A minibinder against a type VI secretion protein from Alcaligenaceae

The starting design was a three-helix minibinder of 67 residues. It lay with its third helix against a mostly helical face of the target, a type VI secretion protein from Alcaligenaceae.

Target sequence: MSARWMAAALLAWPLAACAATSGQAGGQARGAQTEAQRLEKFAVSQCLMRAFPDTPVAADARRASGGYVELGSAPEDVYGQIVEVVQAYRAKPYRSKSGESLHVMQCLDLLNDPALQTLVEPYR

Starting binder sequence: MSEELRRAARRFLDLYDSPGPDLDELRREAKEVLELLEAEFEENGEESEEARRLHRLAWYYVYIMSN

Predicted complex (target, then binder):
């Protein structure tokens, strides 16, 4: 048996397993995302940006949306279509029993919107 | 990328990363970057992942974020 076979078998298995485990840490690194997931996160970021105008949250969401566009590969017109879906979804009333706004809940529930899911489905 | 494009990109990215940028200024810098990228693409095609990512980000600030 050649030294090539023995060395590869012994070194690859233990180190590869440790490296793979460490590579999965860090809570959904960008390398683990699908394009559909990036588009969904773009949509949520757009929703938050519009829900909290003139706040640090909006500034952060603006940068996050830019990041998902930068890292993505979807055609540019898809992002405009997603913004239209976000704007329409934002028109829905989201309020607590006491009448307080629930913008964060609304933007998370956007992930369940069939119009959004139709737009992102080709990128799964 | 040309040196002119690299300088424009640095100005845009520095403004992009700053706390609380003037959004009109950010859009103007993004537009300059976008125009330079499109001119270089017309002559040479997209060459690098860096240029592609910059193009997508500049496009976002010109057409999506500004409105």
């Amino acid at each position: 048996m050649s030294a090539r076979w023995m060395a590869a078998a012994l070194l690859a298995w233990p180190l590869a397993a440790c490296a793979a485990t460490s590579g999965q840490a860090g809570g959904q690194a960008r390398g683990a995302q699908t394009e559909a997931q990036r588009l969904e996160k773009f949509a949520v970021s757009q929703c938050l940006m519009r829900a909290f105008p003139d706040t640090p949250v909006a500034a952060d969401a603006r940068r996050a949306s830019g990041g998902y566009v930068e890292l993505g590969s979807a055609p540019e017109d898809v992002y405009g279509q997603i913004v239209e879906v976000v704007q329409a979804y934002r028109a829905k009333p989201y309020r607590s029993k006491s009448g307080e706004s629930l913008h964060v809940m609304q933007c998370l529930d956007l992930l369940n919107d069939p119009a959004l899911q139709t737009l992102v489905e080709p990128y799964r | 990328m040309s040196e002119e494009l690299r300088r424009a990109a640095r100005r845009f990215l520095d403004l992009y990363d700053s706390p609380g940028p003037d959004l009109d200024e950010l859009r103007r810098e993004a537009k300059e970057v976008l125009e330079l990228l499109e001119a270089e693409f017309e002559e040479n095609g997209e060459e690098s992942e860096e240029a592609r990512r910059l193009h997508r980000l500049a496009w976002y600030y010109v057409y999506i974020m500004s409105n």

From that helix, the binder's R56 hydrogen-bonded to the backbone of target V69, G72 and A74, where a helix gives way to a loop, and to target Y79. Binder Y60 lay against target F42, S65, G66 and V69, with hydrogen bonds to Q46 and the backbone of R62. Binder P21, L23, Y61 and M65 gathered around that same target arginine. All structures here were predicted, and all changes in binding were computed from them, with nothing measured. Each round applied one or two swaps to the reference, the best design up to that point.

Round 1 combined R56Y and I64T in the third helix and gave a large predicted loss. R56 had bonded to the target's loop and I64 had rested on target Y79, but the variant could not be placed reliably. Tyrosine cannot reproduce arginine's spread of hydrogen-bond donors, which offers a likely explanation, although the smaller, more polar threonine may have contributed.

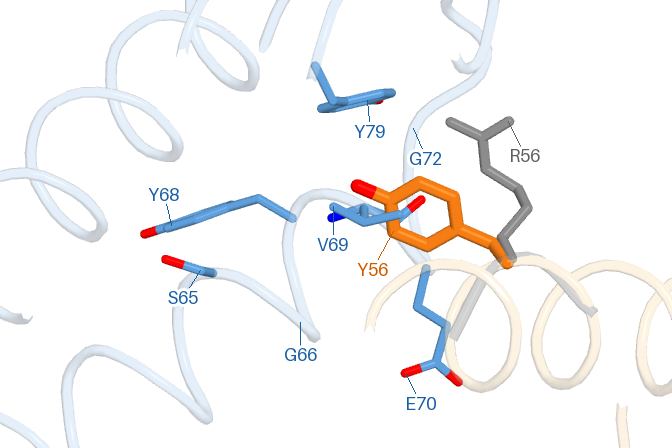
R56Y is shown near target V69, G72 and Y79, with the variant laid onto the earlier pose, the old side chain gray, the new one orange and target residues blue. Here and below, any dashes link polar atoms that lie close in one sampled model; the description keeps to bonds found in a majority of the models.

In round 2, R56Q was made alone, and computed binding went down sharply. Again no dependable binding arrangement emerged. Glutamine can donate hydrogen bonds but is shorter and uncharged, so the target's backbone carbonyls probably called for arginine's reach and guanidinium group.

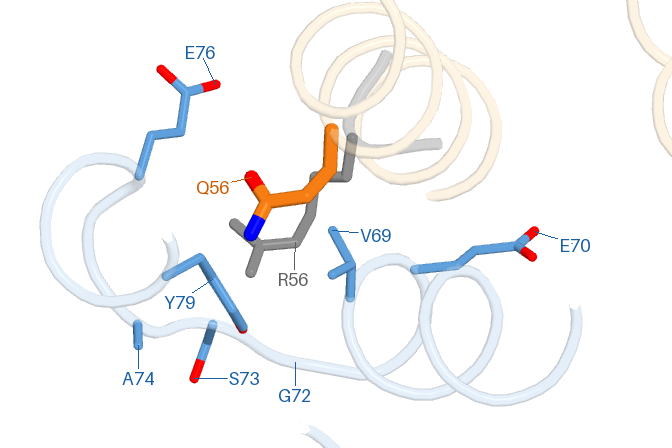
R56Q is shown with target V69, G72, S73, A74 and Y79.

Round 3 paired W59M in the third helix with N67M at the binder's C-terminus, and the modelled interface improved. M59 still touched target E76, though without the tryptophan's hydrogen bond to it or contact with target Y79. Whereas N67 had found no lasting partner, M67 lay on target G80 and V83 and bonded through its backbone to target R50. Binder Y63 also met target E76. The new nonpolar contact at the terminus was a plausible source of the gain, but neither swap was tested alone. Both entered the reference.

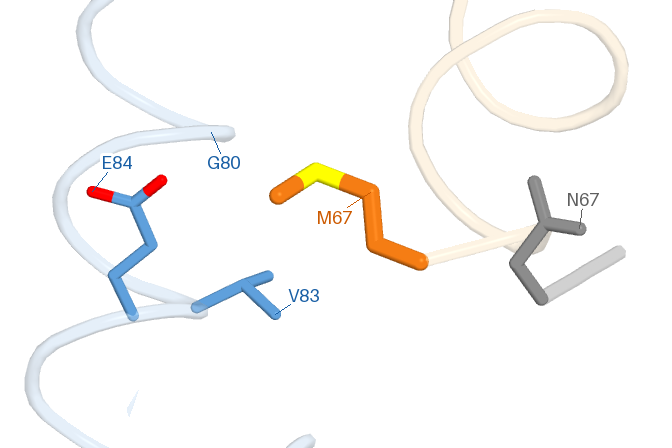
N67M is shown beside target G80, V83 and E84.

R53I, in round 4, was predicted to be strongly deleterious. Both side chains touched target E70 from the third helix, but isoleucine offered that acid no polar partner. Binder R52 also lost a hydrogen bond to the backbone of target G72, while binder R56 and Y63 lost packing against target V69 and E76, respectively. The branched residue may have disturbed how this stretch of helix was seated.

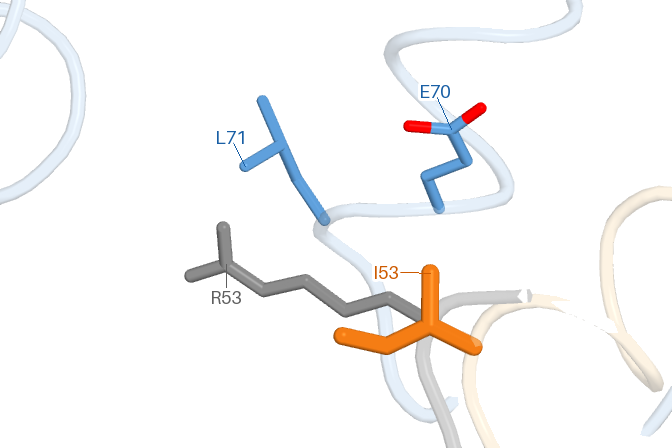
R53I is shown next to target E70 and L71.

With M59N and Y61W in round 5, the modelled interface deteriorated greatly. N59 added a hydrogen bond to target E76, while W61 stayed against target R62 but lost the bond the tyrosine had made in the reference. The binder shifted: its Y16 gained hydrogen bonds to target R62 and G66, but its L23 left R62, its Y60 lost the bond to that residue's backbone, and its R56 no longer pressed on target V69. The bulkier ring may have fitted poorly, though the two effects could not be separated.

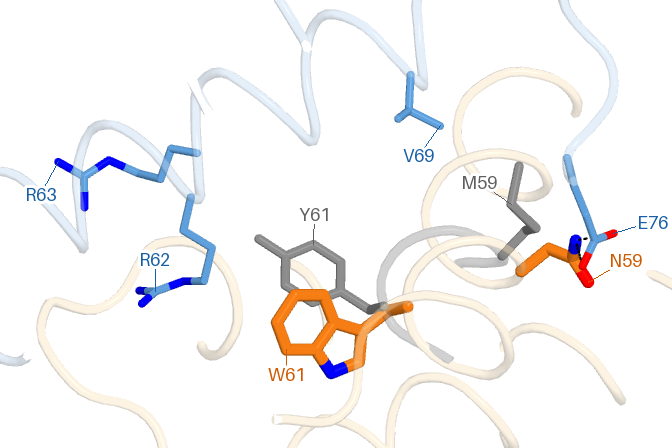
M59N and Y61W are shown with target R62, R63, V69 and E76.

Round 6 introduced L23F in the second helix and L57I in the third, for a predicted loss. F23 kept the leucine's contact with target R62, but I57 touched target E70 where L57 had covered G66. Binder S18 gained a backbone bond to target R62, and binder R56 lost packing against target G72. Leucine's shape may have better suited the shallow surface left by a glycine.

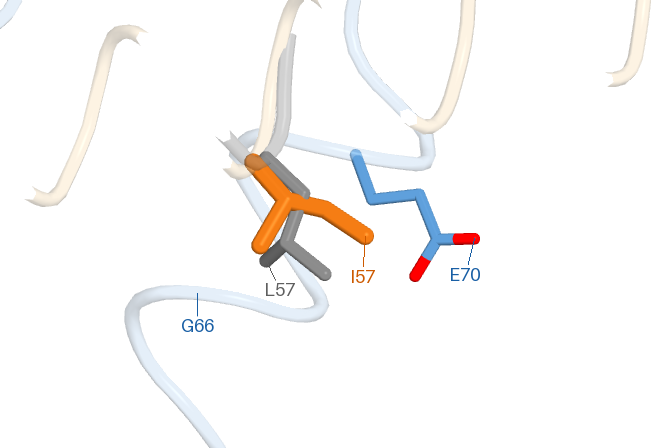
L57I is shown with target G66 and E70.

In round 7, F41E and M59F were made together, and computed binding went up. Position 41, in the binder's second helix, had no consistent target contact in either form, and F59 lay against target E76 as methionine had. Binder Y16 and Y63 lost packing against target R63 and E76, respectively, so the contacts did not explain the gain. Both swaps were carried forward.

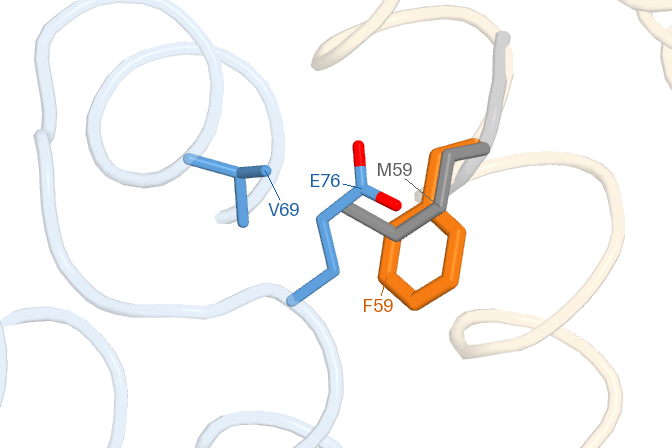
M59F is shown near target V69 and E76.

Round 8 brought R52S and M67R, and a large predicted loss. S52, in the third helix, gave up the hydrogen bond to the backbone of target G72. R67 kept the backbone bond to target R50 but traded methionine's packing on target G80 and V83 for a bond to the G80 backbone and a salt bridge with E84. Exposed polar contacts compete with water, and these may have been worth less than what the two swaps removed.

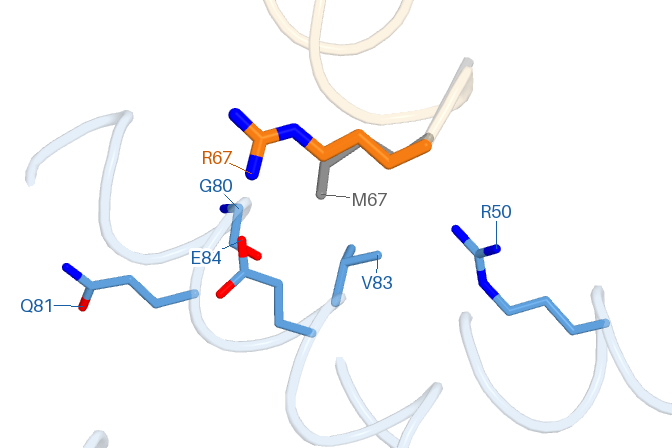
M67R is shown among target R50, G80, V83 and E84.

Computed binding also fell steeply with R56S and F59H in round 9. S56 only grazed target V69 and E76, and the arginine's hydrogen-bond network was gone. H59 remained on target E76, to which binder H55 gained a hydrogen bond. Given round 2, the missing arginine was the likelier cause.

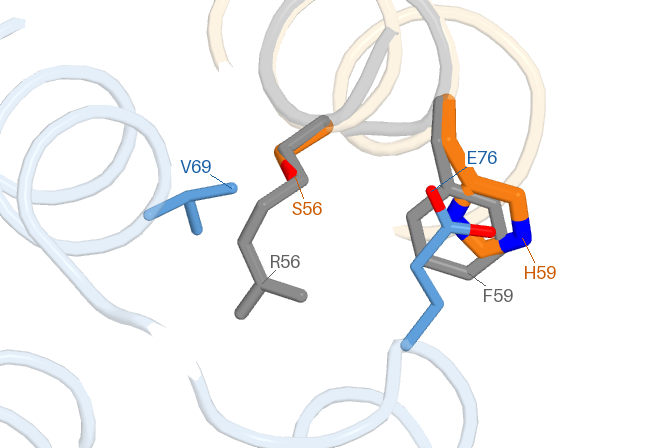
R56S and F59H are shown with target V69 and E76, the old binder laid onto the new pose.

Round 10 made the single swap Y16H in the first helix, which was predicted to be beneficial. In the reference, Y16 had merely brushed target R63. The smaller histidine settled against it and bonded through its own backbone to target R62. The backbone of binder S18 bonded to both arginines, and binder M65 reached target M49. These additions apparently outweighed the loss of packing by binder L23 on target R62 and binder I64 on target F42, and of the bond from binder M67 to target R50. A smaller ring may have let the backbone approach the arginines. H16 joined the reference.

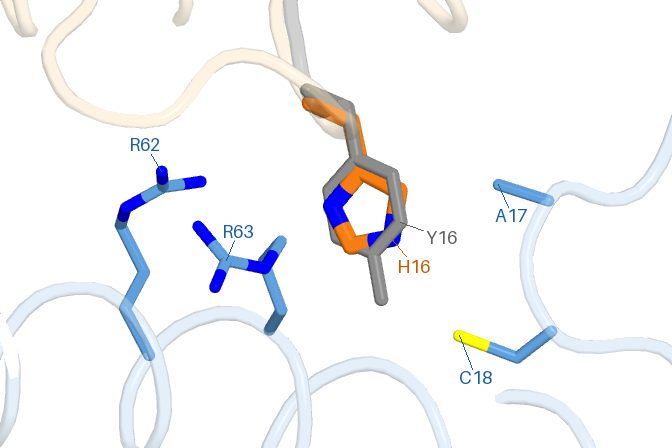
Y16H is shown with target A17, C18, R62 and R63, the old binder laid onto the new pose.

E50V and Y61R, both in the third helix, made the modelled interface deteriorate markedly in round 11. Binder position 50 had no steady partner before or after. R61, however, replaced the tyrosine's hydrogen bond to target R62 with a nearby positive charge. Binder H16 lost its hold on target R62 and R63, although the backbone of binder M67 gained a bond to target Q87. Repulsion was a reasonable inference, and as in round 5, a loss accompanied removal of the tyrosine hydroxyl.

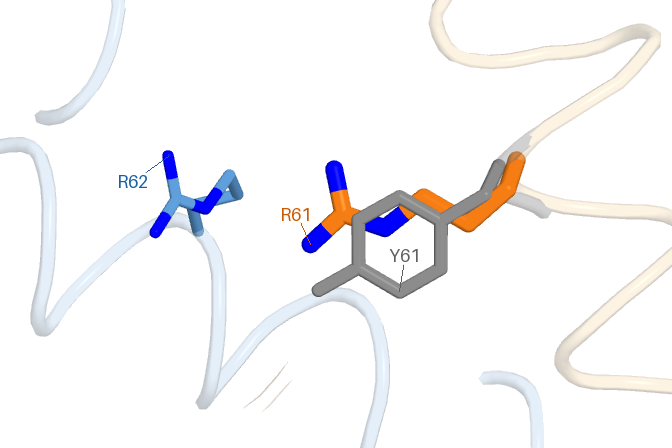
Y61R is shown beside target R62.

Round 12 combined L23M with M65V and was predicted to be neutral. M23 rested on target R62, which L23 now scarcely reached. Near the end of the third helix, the shorter V65 only skimmed target M49 and R50, where methionine had lain against M49 and R62. Hydrogen bonds appeared from binder H55 to target E76 and from the backbone of binder M67 to target R50. Gains and losses may have cancelled, and the reference stood.

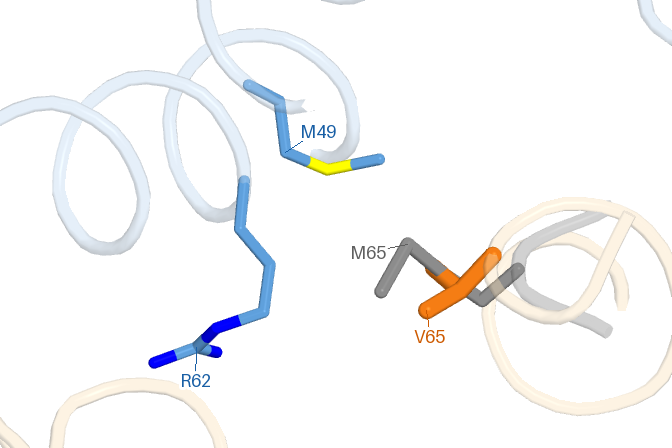
M65V is shown with target M49 and R62.

In round 13, P21V and L23M left computed binding about level. In the loop after the binder's first helix, V21 gave up most of the proline's contact with target R62, while M23 made fuller contact with it. Binder R56 lost packing against target G72. This edge of the interface seemed tolerant, but neither swap was kept.

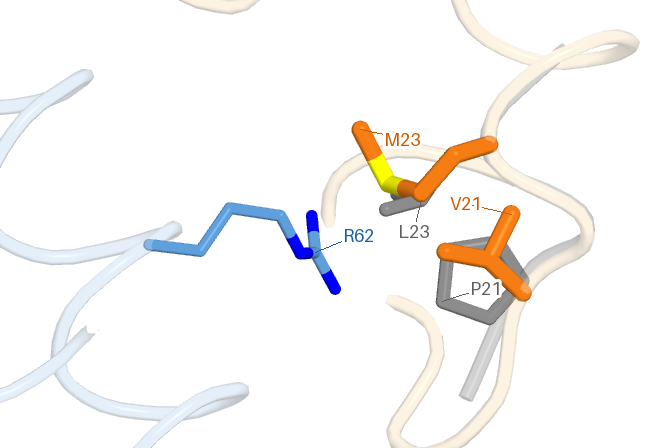
P21V and L23M are shown around target R62.

E50M and F59K, in round 14, produced no clear predicted change. M50 did not engage the target. K59 preserved the contact with target E76 and added a salt bridge, and another formed between binder R53 and target E70. The cost of stripping water from the charges may have offset their attraction, and the reference was retained.

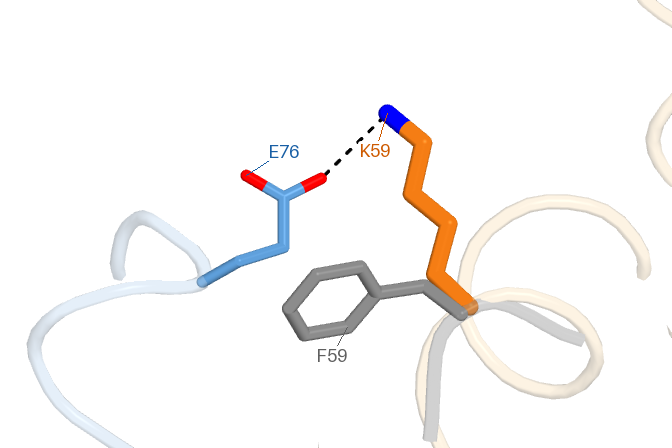
F59K is shown next to target E76.

Round 15 joined R53S to M67Q, and computed binding went down. S53 still touched target E70 and hydrogen-bonded to it, but lacked the complementary charge. Q67 kept contact with target V83 but lost G80. Binder I64 regained target F42, while binder R56 lost packing against target G72. Either swap could have been responsible, since earlier variants that gave up R53 or M67 had also fared poorly.

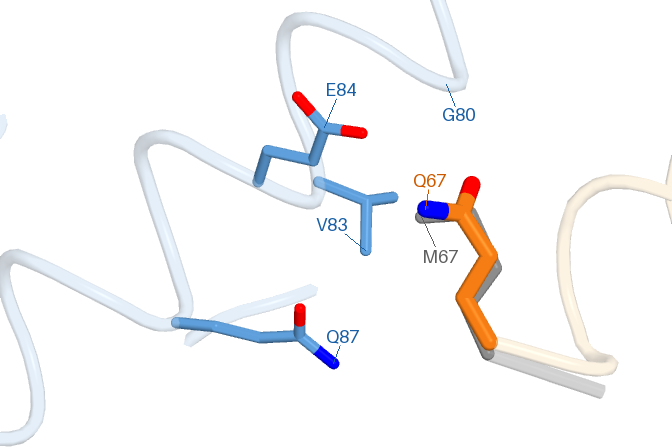
M67Q is shown with target G80, V83, E84 and Q87.

Round 16 tested L23M alone, and it was predicted to be neutral. The longer methionine again lay against target R62, which leucine had hardly touched. That contact appeared to add little, in keeping with rounds 12 and 13, and the swap was not adopted.

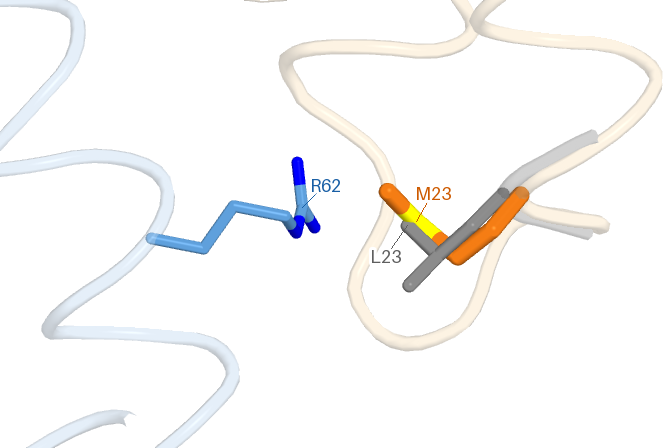
L23M is shown beside target R62.

The best design was therefore the reference set in round 10, which differed from the start by Y16H, F41E, W59F and N67M. Its interface was modelled with confidence and represented a large predicted gain over the starting design.

Final binder sequence: MSEELRRAARRFLDLHDSPGPDLDELRREAKEVLELLEAEEEENGEESEEARRLHRLAFYYVYIMSM

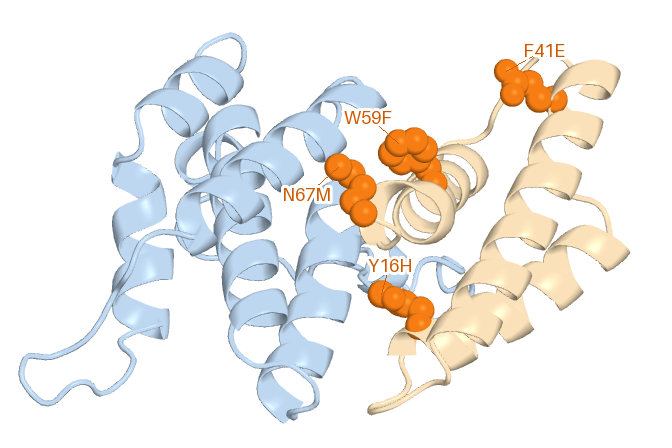
The whole final complex is shown with the target pale blue, the binder pale orange and the side chains that differ from the start as orange spheres.

Against this target, the predictions favored a helix anchored by arginine at binder position 56, bonding to target Y79 and the backbone of V69, G72 and A74. They also favored arginine at 53 beside target E70. Paired swaps gave less direct support to arginine at 52 near target G72, leucine at 57 over target G66, tyrosine at 61 against target R62, and methionine at 67 on target G80 and V83. Histidine was preferred to tyrosine at 16, where the binder's backbone met target R62 and R63. Binder Y60 made extensive contacts but was never varied.

Binder positions 21, 23 and 65 seemed more forgiving, and 59 accommodated methionine, phenylalanine or lysine against target E76. The predictions argued against replacing binder R56 or R53 and, more tentatively, against added bulk or positive charge at 61 and polar side chains at 67. New salt bridges brought no predicted gain in the variants that formed them, so the favored course was to preserve the bonds to the target's backbone and the close packing around them.